# Nanobody design against a Ruminococcus acylphosphatase

The target was an acylphosphatase from Ruminococcus: MLTKRKKVRKYIRFYGQVQAVGFRWRTMQAAQLYGATGWVRNEYDDSVSMEIQGTERQIDDVIAALDRGSYIVIERMEVKQLEPVEDENGFRVKYH

The starting nanobody, numbered sequentially along its chain, was: DVQLVESGGGSVQAGGSLRLSCAASGRLDDSYNLAWFRQAPGKEREFVVAILRKIGAKSYADSVKGRFTISVDNAKDTVYLQMNSLKPEDTAVYYCAAGRSVSFEPESFDYWGLGTQVTVSS

This is the structural model for those sequences.
Amino acid sequence: MLTKRKKVRKYIRFYGQVQAVGFRWRTMQAAQLYGATGWVRNEYDDSVSMEIQGTERQIDDVIAALDRGSYIVIERMEVKQLEPVEDENGFRVKYH
Amino acid sequence: DVQLVESGGGSVQAGGSLRLSCAASGRLDDSYNLAWFRQAPGKEREFVVAILRKIGAKSYADSVKGRFTISVDNAKDTVYLQMNSLKPEDTAVYYCAAGRSVSFEPESFDYWGLGTQVTVSS
Repeated sequence: MLTKRKKVRKYIRFYGQVQAVGFRWRTMQAAQLYGATGWVRNEYDDSVSMEIQGTERQIDDVIAALDRGSYIVIERMEVKQLEPVEDENGFRVKYH
Repeated sequence: DVQLVESGGGSVQAGGSLRLSCAASGRLDDSYNLAWFRQAPGKEREFVVAILRKIGAKSYADSVKGRFTISVDNAKDTVYLQMNSLKPEDTAVYYCAAGRSVSFEPESFDYWGLGTQVTVSS
């Protein structure tokens, strides 16, 4: 008998050299690869914010896939737990 | 088979500094995140800071931002916590922890140290 894993939702804010370095597109590609849903957005304070939903394993795999690129430097993250959203599909880059 | 051993705790006056160390006695590959938690008497164990070793990112609880700094020596499998501008409310037993999840809840960590006491007096 198969048991579905519980979906969780997290807000994550990334600080460092994370804008204009391909970070949002790398995040979207990783989320799509591992099946997580949500969005990622540049913020006015040069940070990047994200809401990501999936199993804990899916989210952990996305974060682990955010390797340091040539110009990507993730110095600090903030992580908060959110309530899951029903019927969310896909992962997108969001704009203000 | 992995043991985490904290050291560097003690007593200090408010405004002072302490540096905690946590040495791993087994093999922790870089997929393990390293964290500090603390527990004051009568309170739940609370998250202080973590470092995600694979990507190098750090996460700080709001109560310690700007005062505490985490660092790691991957060659020695040792994590450090520099605590500056200490306040009486920082008084607690400080625990080192290791786990693979980015959930910073205590149940998400696989390995725990026994803790080291930090006491900050007025």

Every structure and binding outcome here came from computation, not from experiment.

## CDR2 and CDR3 against the helix and strands

The first trial, I55M+S101H, was predicted to bind more tightly than the starting design. In CDR2, I55 had made a backbone hydrogen bond to target R68, whereas M55 packed against target D67 and I74. In CDR3, H101 kept the serine's hydrogen bond to target D60 and also lay against E56 and D60 on that helix. Binder V102 gained a backbone hydrogen bond to target K10, and binder E105 met target Q81. The pair became the baseline, though their separate contributions were unresolved.

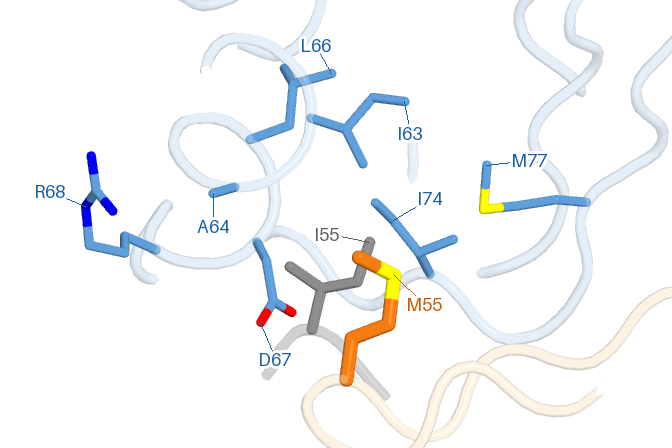
I55M, with the old side chain in gray, the new one in orange, and target residues including D67, R68 and I74 in blue. In every panel, a dashed line is a polar contact in that particular model; the discussion ignores those that don't recur across predictions.

F104W, in CDR3, also tightened predicted binding and was carried forward. Both rings rested on target V79, so the larger indole probably covered the same hydrophobic spot more fully.

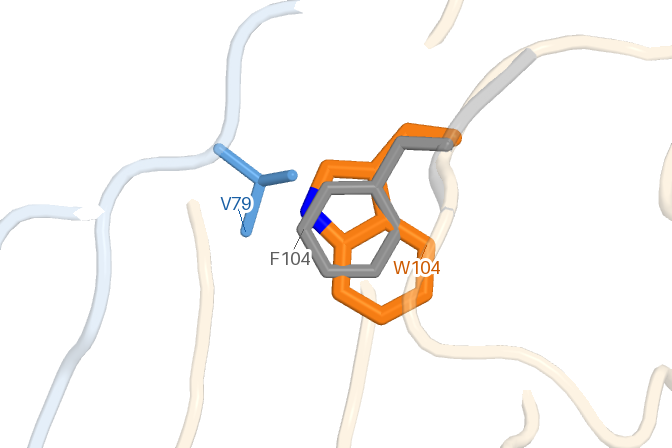
F104W beside target V79.

With A57R+E105L, predicted binding was far weaker than the baseline's. The small A57 in CDR2 had sat against target I74, while E105 in CDR3 only grazed target Q81. The variant could not be placed reliably on the target. Arginine may have been too bulky, but either replacement could have been responsible.

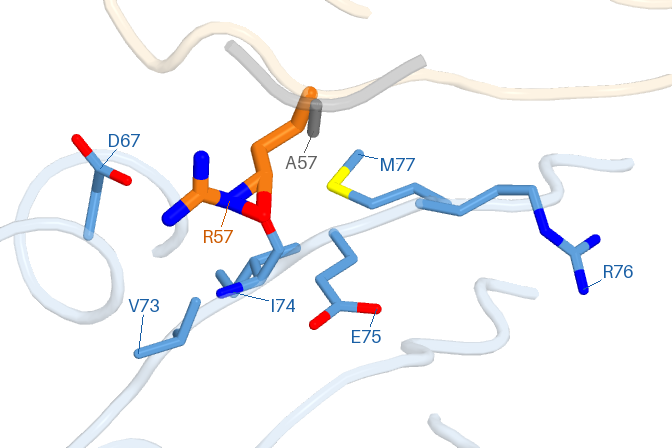
A57R near target I74, E75, R76 and M77.

S59D+S103D was likewise predicted to bind far more weakly. In CDR2, S59 had hydrogen-bonded to the backbone of target M77; D59 bonded to the V79 backbone instead and packed against M77 and E78. In CDR3, a lightly contacting serine became an aspartate pressed against target E56. Repulsion between those carboxylates was a plausible cost, although the shifted bond could also have mattered.

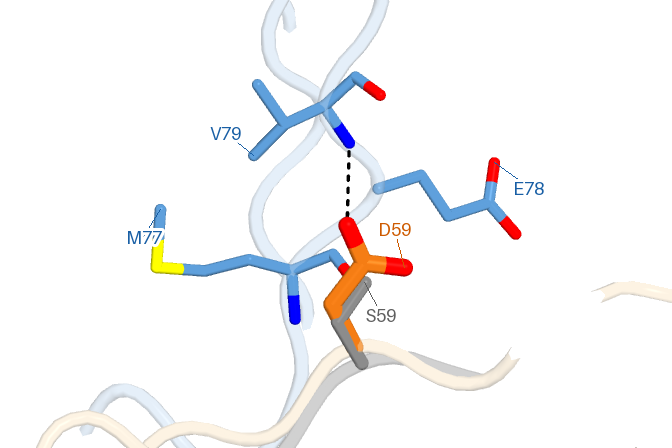
S59D alongside target M77, E78 and V79.

K54R left predicted binding essentially unchanged, and the baseline stood. Neither side chain at this CDR2 position made a lasting contact with the target, so exchanging one positive charge for another presumably had little to affect.

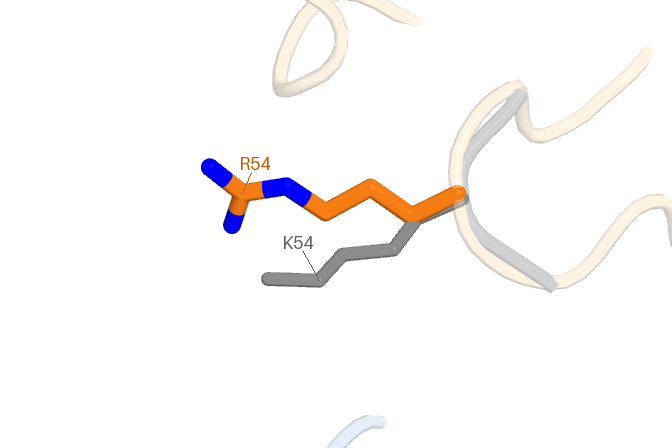
K54R, with no target residue close enough to be drawn.

## The CDR3 loop and its surroundings

V102L+W104L was predicted to bind much more weakly, and no dependable complex emerged. Binder V102 had packed on target I63 while its backbone hydrogen-bonded to target K10 and D60, and binder W104 had covered target V79. Both replacements were hydrophobic, which suggested that shape mattered as well as greasiness in at least one position.

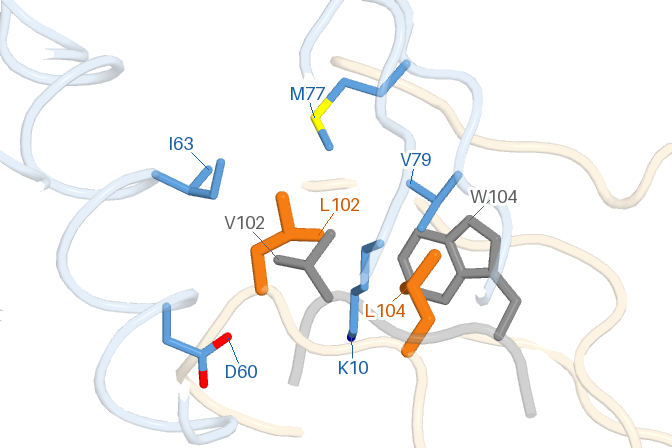
V102L+W104L among target K10, D60, I63, M77 and V79.

Restoring the original serine with H101S weakened predicted binding sharply. The histidine had packed on target E56 and hydrogen-bonded to D60; the serine bonded only to E56, and binder V102 lost its backbone bond to target K10. This single replacement showed that H101 mattered, probably by supplying both a polar group and enough bulk to seat the loop.

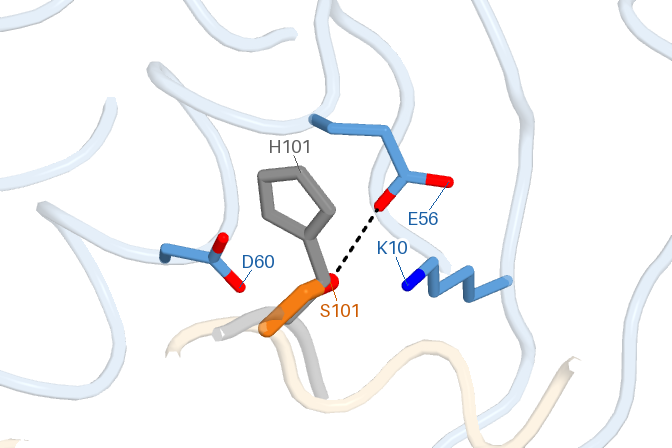
H101S near target K10, E56 and D60.

For L52W, in CDR2, the prediction was again much weaker binding. Tryptophan packed on target M77 just as leucine had, and binder V102 even picked up target V79. The contacts did not explain the loss, though the large ring may have crowded the site.

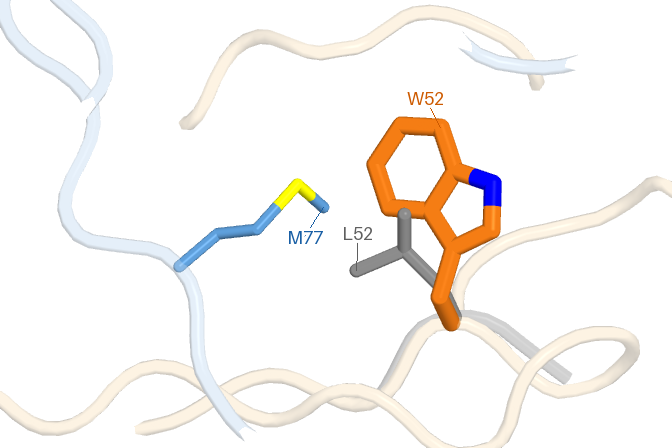
L52W against target M77.

R100K+H101S was predicted to bind far more weakly too. In CDR3, R100 had only brushed target D60, and lysine made no consistent contact. S101 held a hydrogen bond to D60 this time, yet the packing on target E56 and the bond from binder V102 to target K10 both disappeared. Losing histidine could have accounted for the result alone.

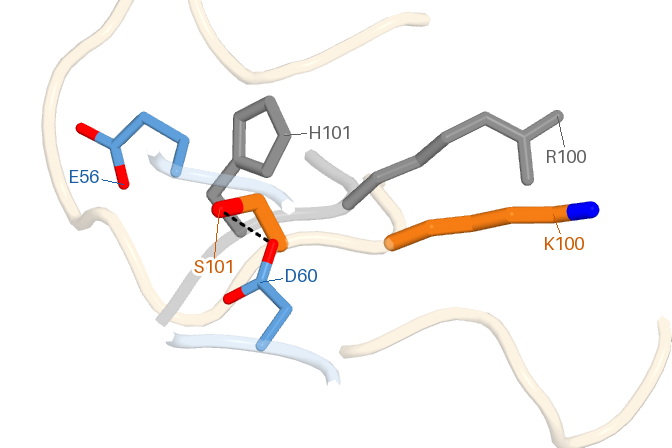
R100K+H101S near target E56 and D60.

K54Y+R100I gave weaker predicted binding. Y54 reached target I63, A64 and D67, which the lysine had not engaged, while I100 stayed as marginal to target D60 as the arginine. Binder V102 gained packing on target V79 but lost its backbone bond to D60. The new contacts may have come at the price of displacing CDR3.

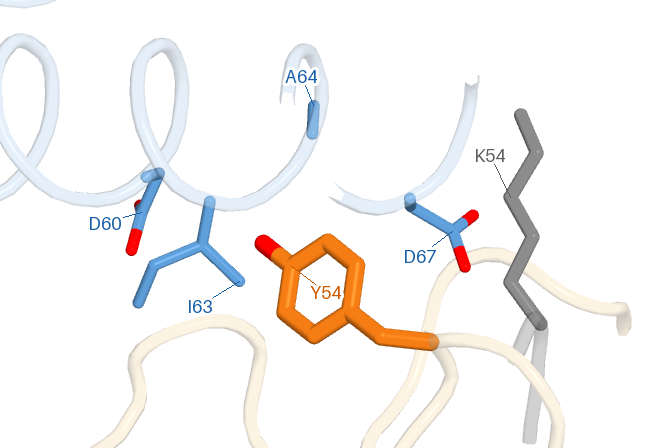
K54Y near target D60, I63, A64 and D67, with the old binder laid onto the new pose.

The combination H101S+V102L was predicted to bind far more weakly, with no trustworthy binding geometry. It altered the adjacent binder residues that had engaged target K10, E56, D60 and I63. Because H101S was already costly alone, the leucine's own effect remained unknown.

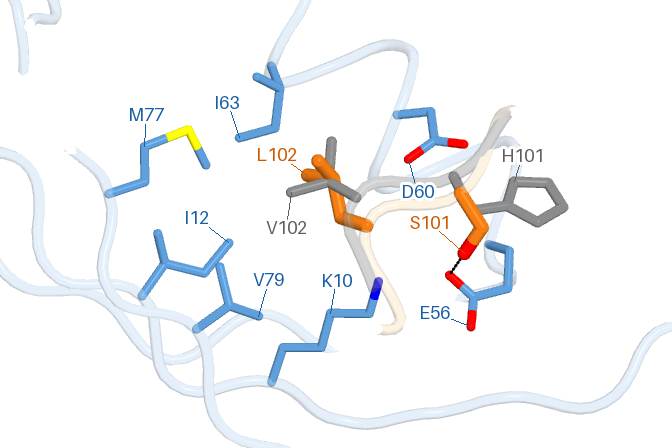
H101S+V102L among target K10, E56, D60 and I63.

Predicted binding also fell steeply with R100K+S103W, which left the nanobody's placement uncertain. Binder R100 had been peripheral to target D60, and binder S103 had lightly touched target K10, E56 and Q81. Tryptophan might not have fitted that polar corner, but it was not tested separately.

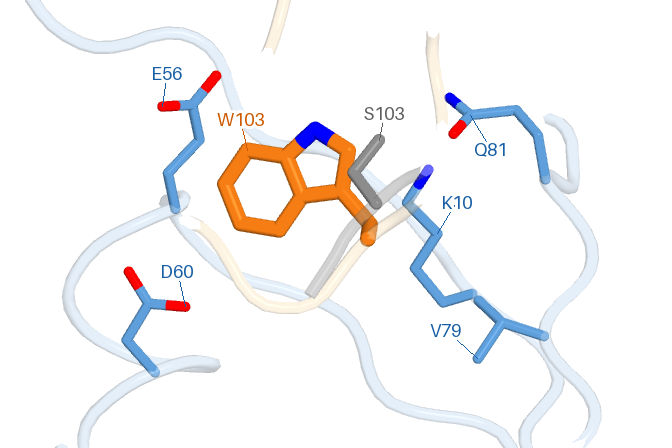
S103W near target K10, E56 and Q81.

## The strand edge and the neighboring helix

A57L+W104R was predicted to bind much more weakly and yielded no convincing complex. It enlarged the alanine resting on target I74 and replaced the aromatic cover over target V79 with a charged side chain. Crowding at the first site or poorer hydrophobic packing at the second could each have contributed.

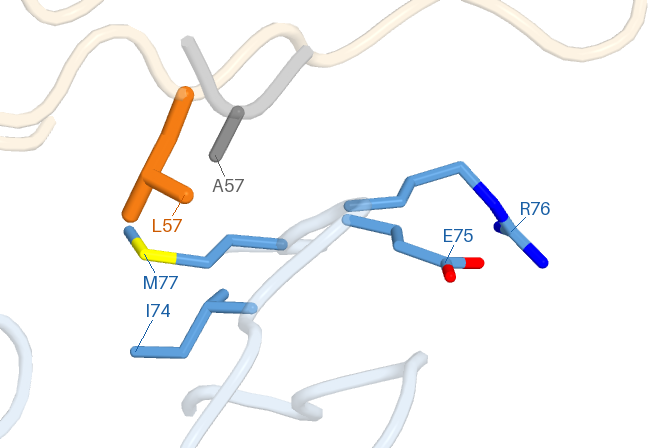
A57L near target I74, E75, R76 and M77.

L52V+R100P was predicted to bind more tightly and became the new baseline. V52 still packed on target M77, and P100, like the arginine, hardly touched target D60. The gains appeared elsewhere: binder M55 reached target I63, H101 added packing on target D60, and S103 hydrogen-bonded to target E56. A smaller residue in CDR2 may have allowed a closer approach, or proline may have stiffened CDR3 favorably; the trial could not separate these possibilities.

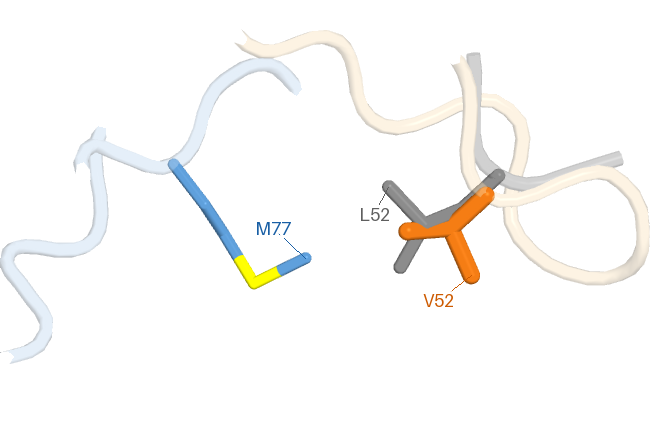
L52V beside target M77.

Against this baseline, S59T+S108L was predicted to bind far more weakly. T59 kept the hydrogen bond to the target M77 backbone and added packing on that residue, while L108 in CDR3 only skimmed target E56, as serine had. Binder V102 gained contact with M77, but framework Y60 lost its packing on target R76. These modest changes did not readily explain so large a drop.

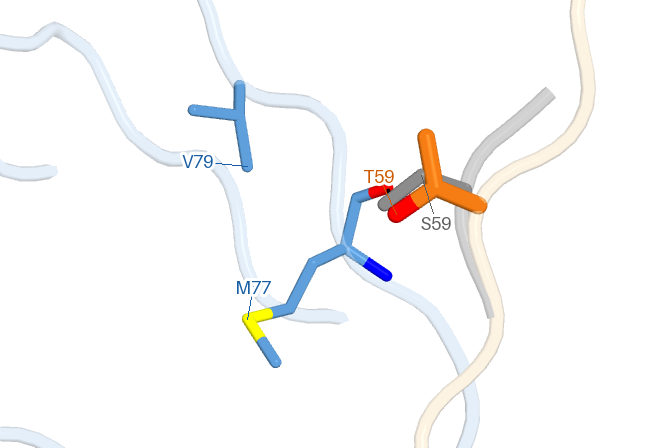
S59T near target M77 and V79.

A57T weakened predicted binding. Alanine had simply packed on target I74, whereas threonine hydrogen-bonded to its backbone and packed against I74, R76 and M77. The extra contacts brought no benefit. Consistent with the arginine and leucine pairs, this suggested that there was little room for a larger side chain.

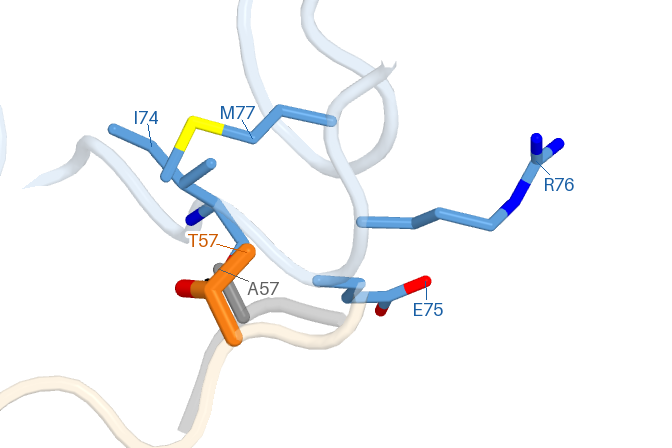
A57T against target I74, R76 and M77.

M55L+H101S was predicted to bind more weakly. L55 retained target D67 and I74 but exchanged I63 for L66, and S101 bonded to target E56 in place of D60. Binder K54 gained packing on target A64 and binder S103 a bond to target K10. However, binder V102 lost its backbone bonds to target K10 and D60, and binder Y60 left target R76. The disturbance in CDR3 resembled that from H101S alone, so leucine could not be judged.

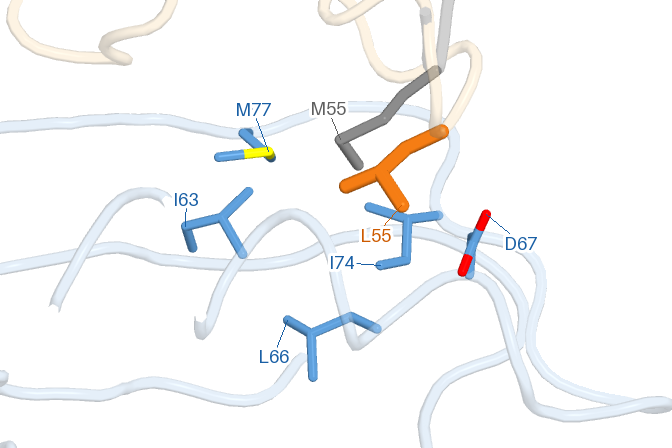
M55L among target I63, L66, D67 and I74.

With H101R+S103T, predicted binding was much weaker. R101 still packed on target E56 and formed a salt bridge with D60, but lacked the histidine's packing on D60. T103 lost the serine's hydrogen bond to E56 and only grazed target K10, E56 and Q81. An attractive charge pair was not enough here, perhaps because the loop depended on a precise fit.

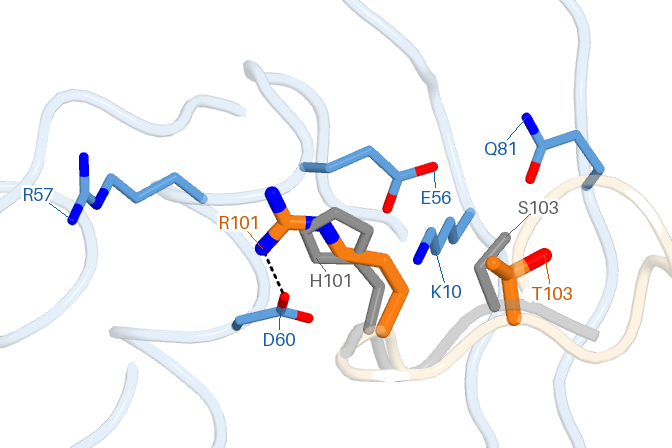
H101R+S103T near target K10, E56, D60 and Q81.

## What this target wants from a binder

The best design carried L52V+I55M+R100P+S101H+F104W and was predicted to bind far more tightly than the start, with a confidently modelled interface.

Its sequence was: DVQLVESGGGSVQAGGSLRLSCAASGRLDDSYNLAWFRQAPGKEREFVVAIVRKMGAKSYADSVKGRFTISVDNAKDTVYLQMNSLKPEDTAVYYCAAGPHVSWEPESFDYWGLGTQVTVSS

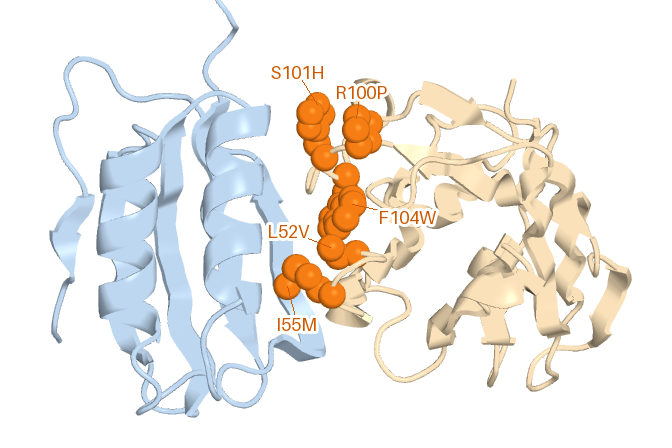
The final complex, with the target in pale blue, the binder in pale orange and side chains that differ from the start as orange spheres.

The predictions favored a CDR2 that lay close along the target's strand edge. The binder's K58 backbone paired with target E75 and M77, and binder S59 hydrogen-bonded to the M77 backbone. Around these bonds, the favored binder had a compact hydrophobic residue at 52 against target M77, alanine at 57 against I74, and a flexible methionine at 55 spanning I63, D67 and I74. From the framework, Y60 packed on target R76, and K65 formed a salt bridge with target E78 despite the nearby positive charge of R76.

In CDR3, the predictions favored histidine at binder position 101 against target E56 and D60, and tryptophan at 104 over target V79, both supported by single replacements. Between them, binder V102 packed on target I63 with its backbone bonded to K10 and D60, and the small, polar S103 bonded to target E56. Binder E105 rested on target Q81. Proline at 100 accompanied a predicted gain, but only together with valine at 52.

The clearest binder replacements to avoid were tryptophan at 52, threonine at 57 and serine at 101. Paired replacements also argued, less directly, against greater bulk at 57, 102 or 103, against replacing S59, against an acidic residue beside target E56, and against giving up the aromatic ring at 104. Overall, the predictions favored close fit and preserved backbone hydrogen bonds over simply adding contacts.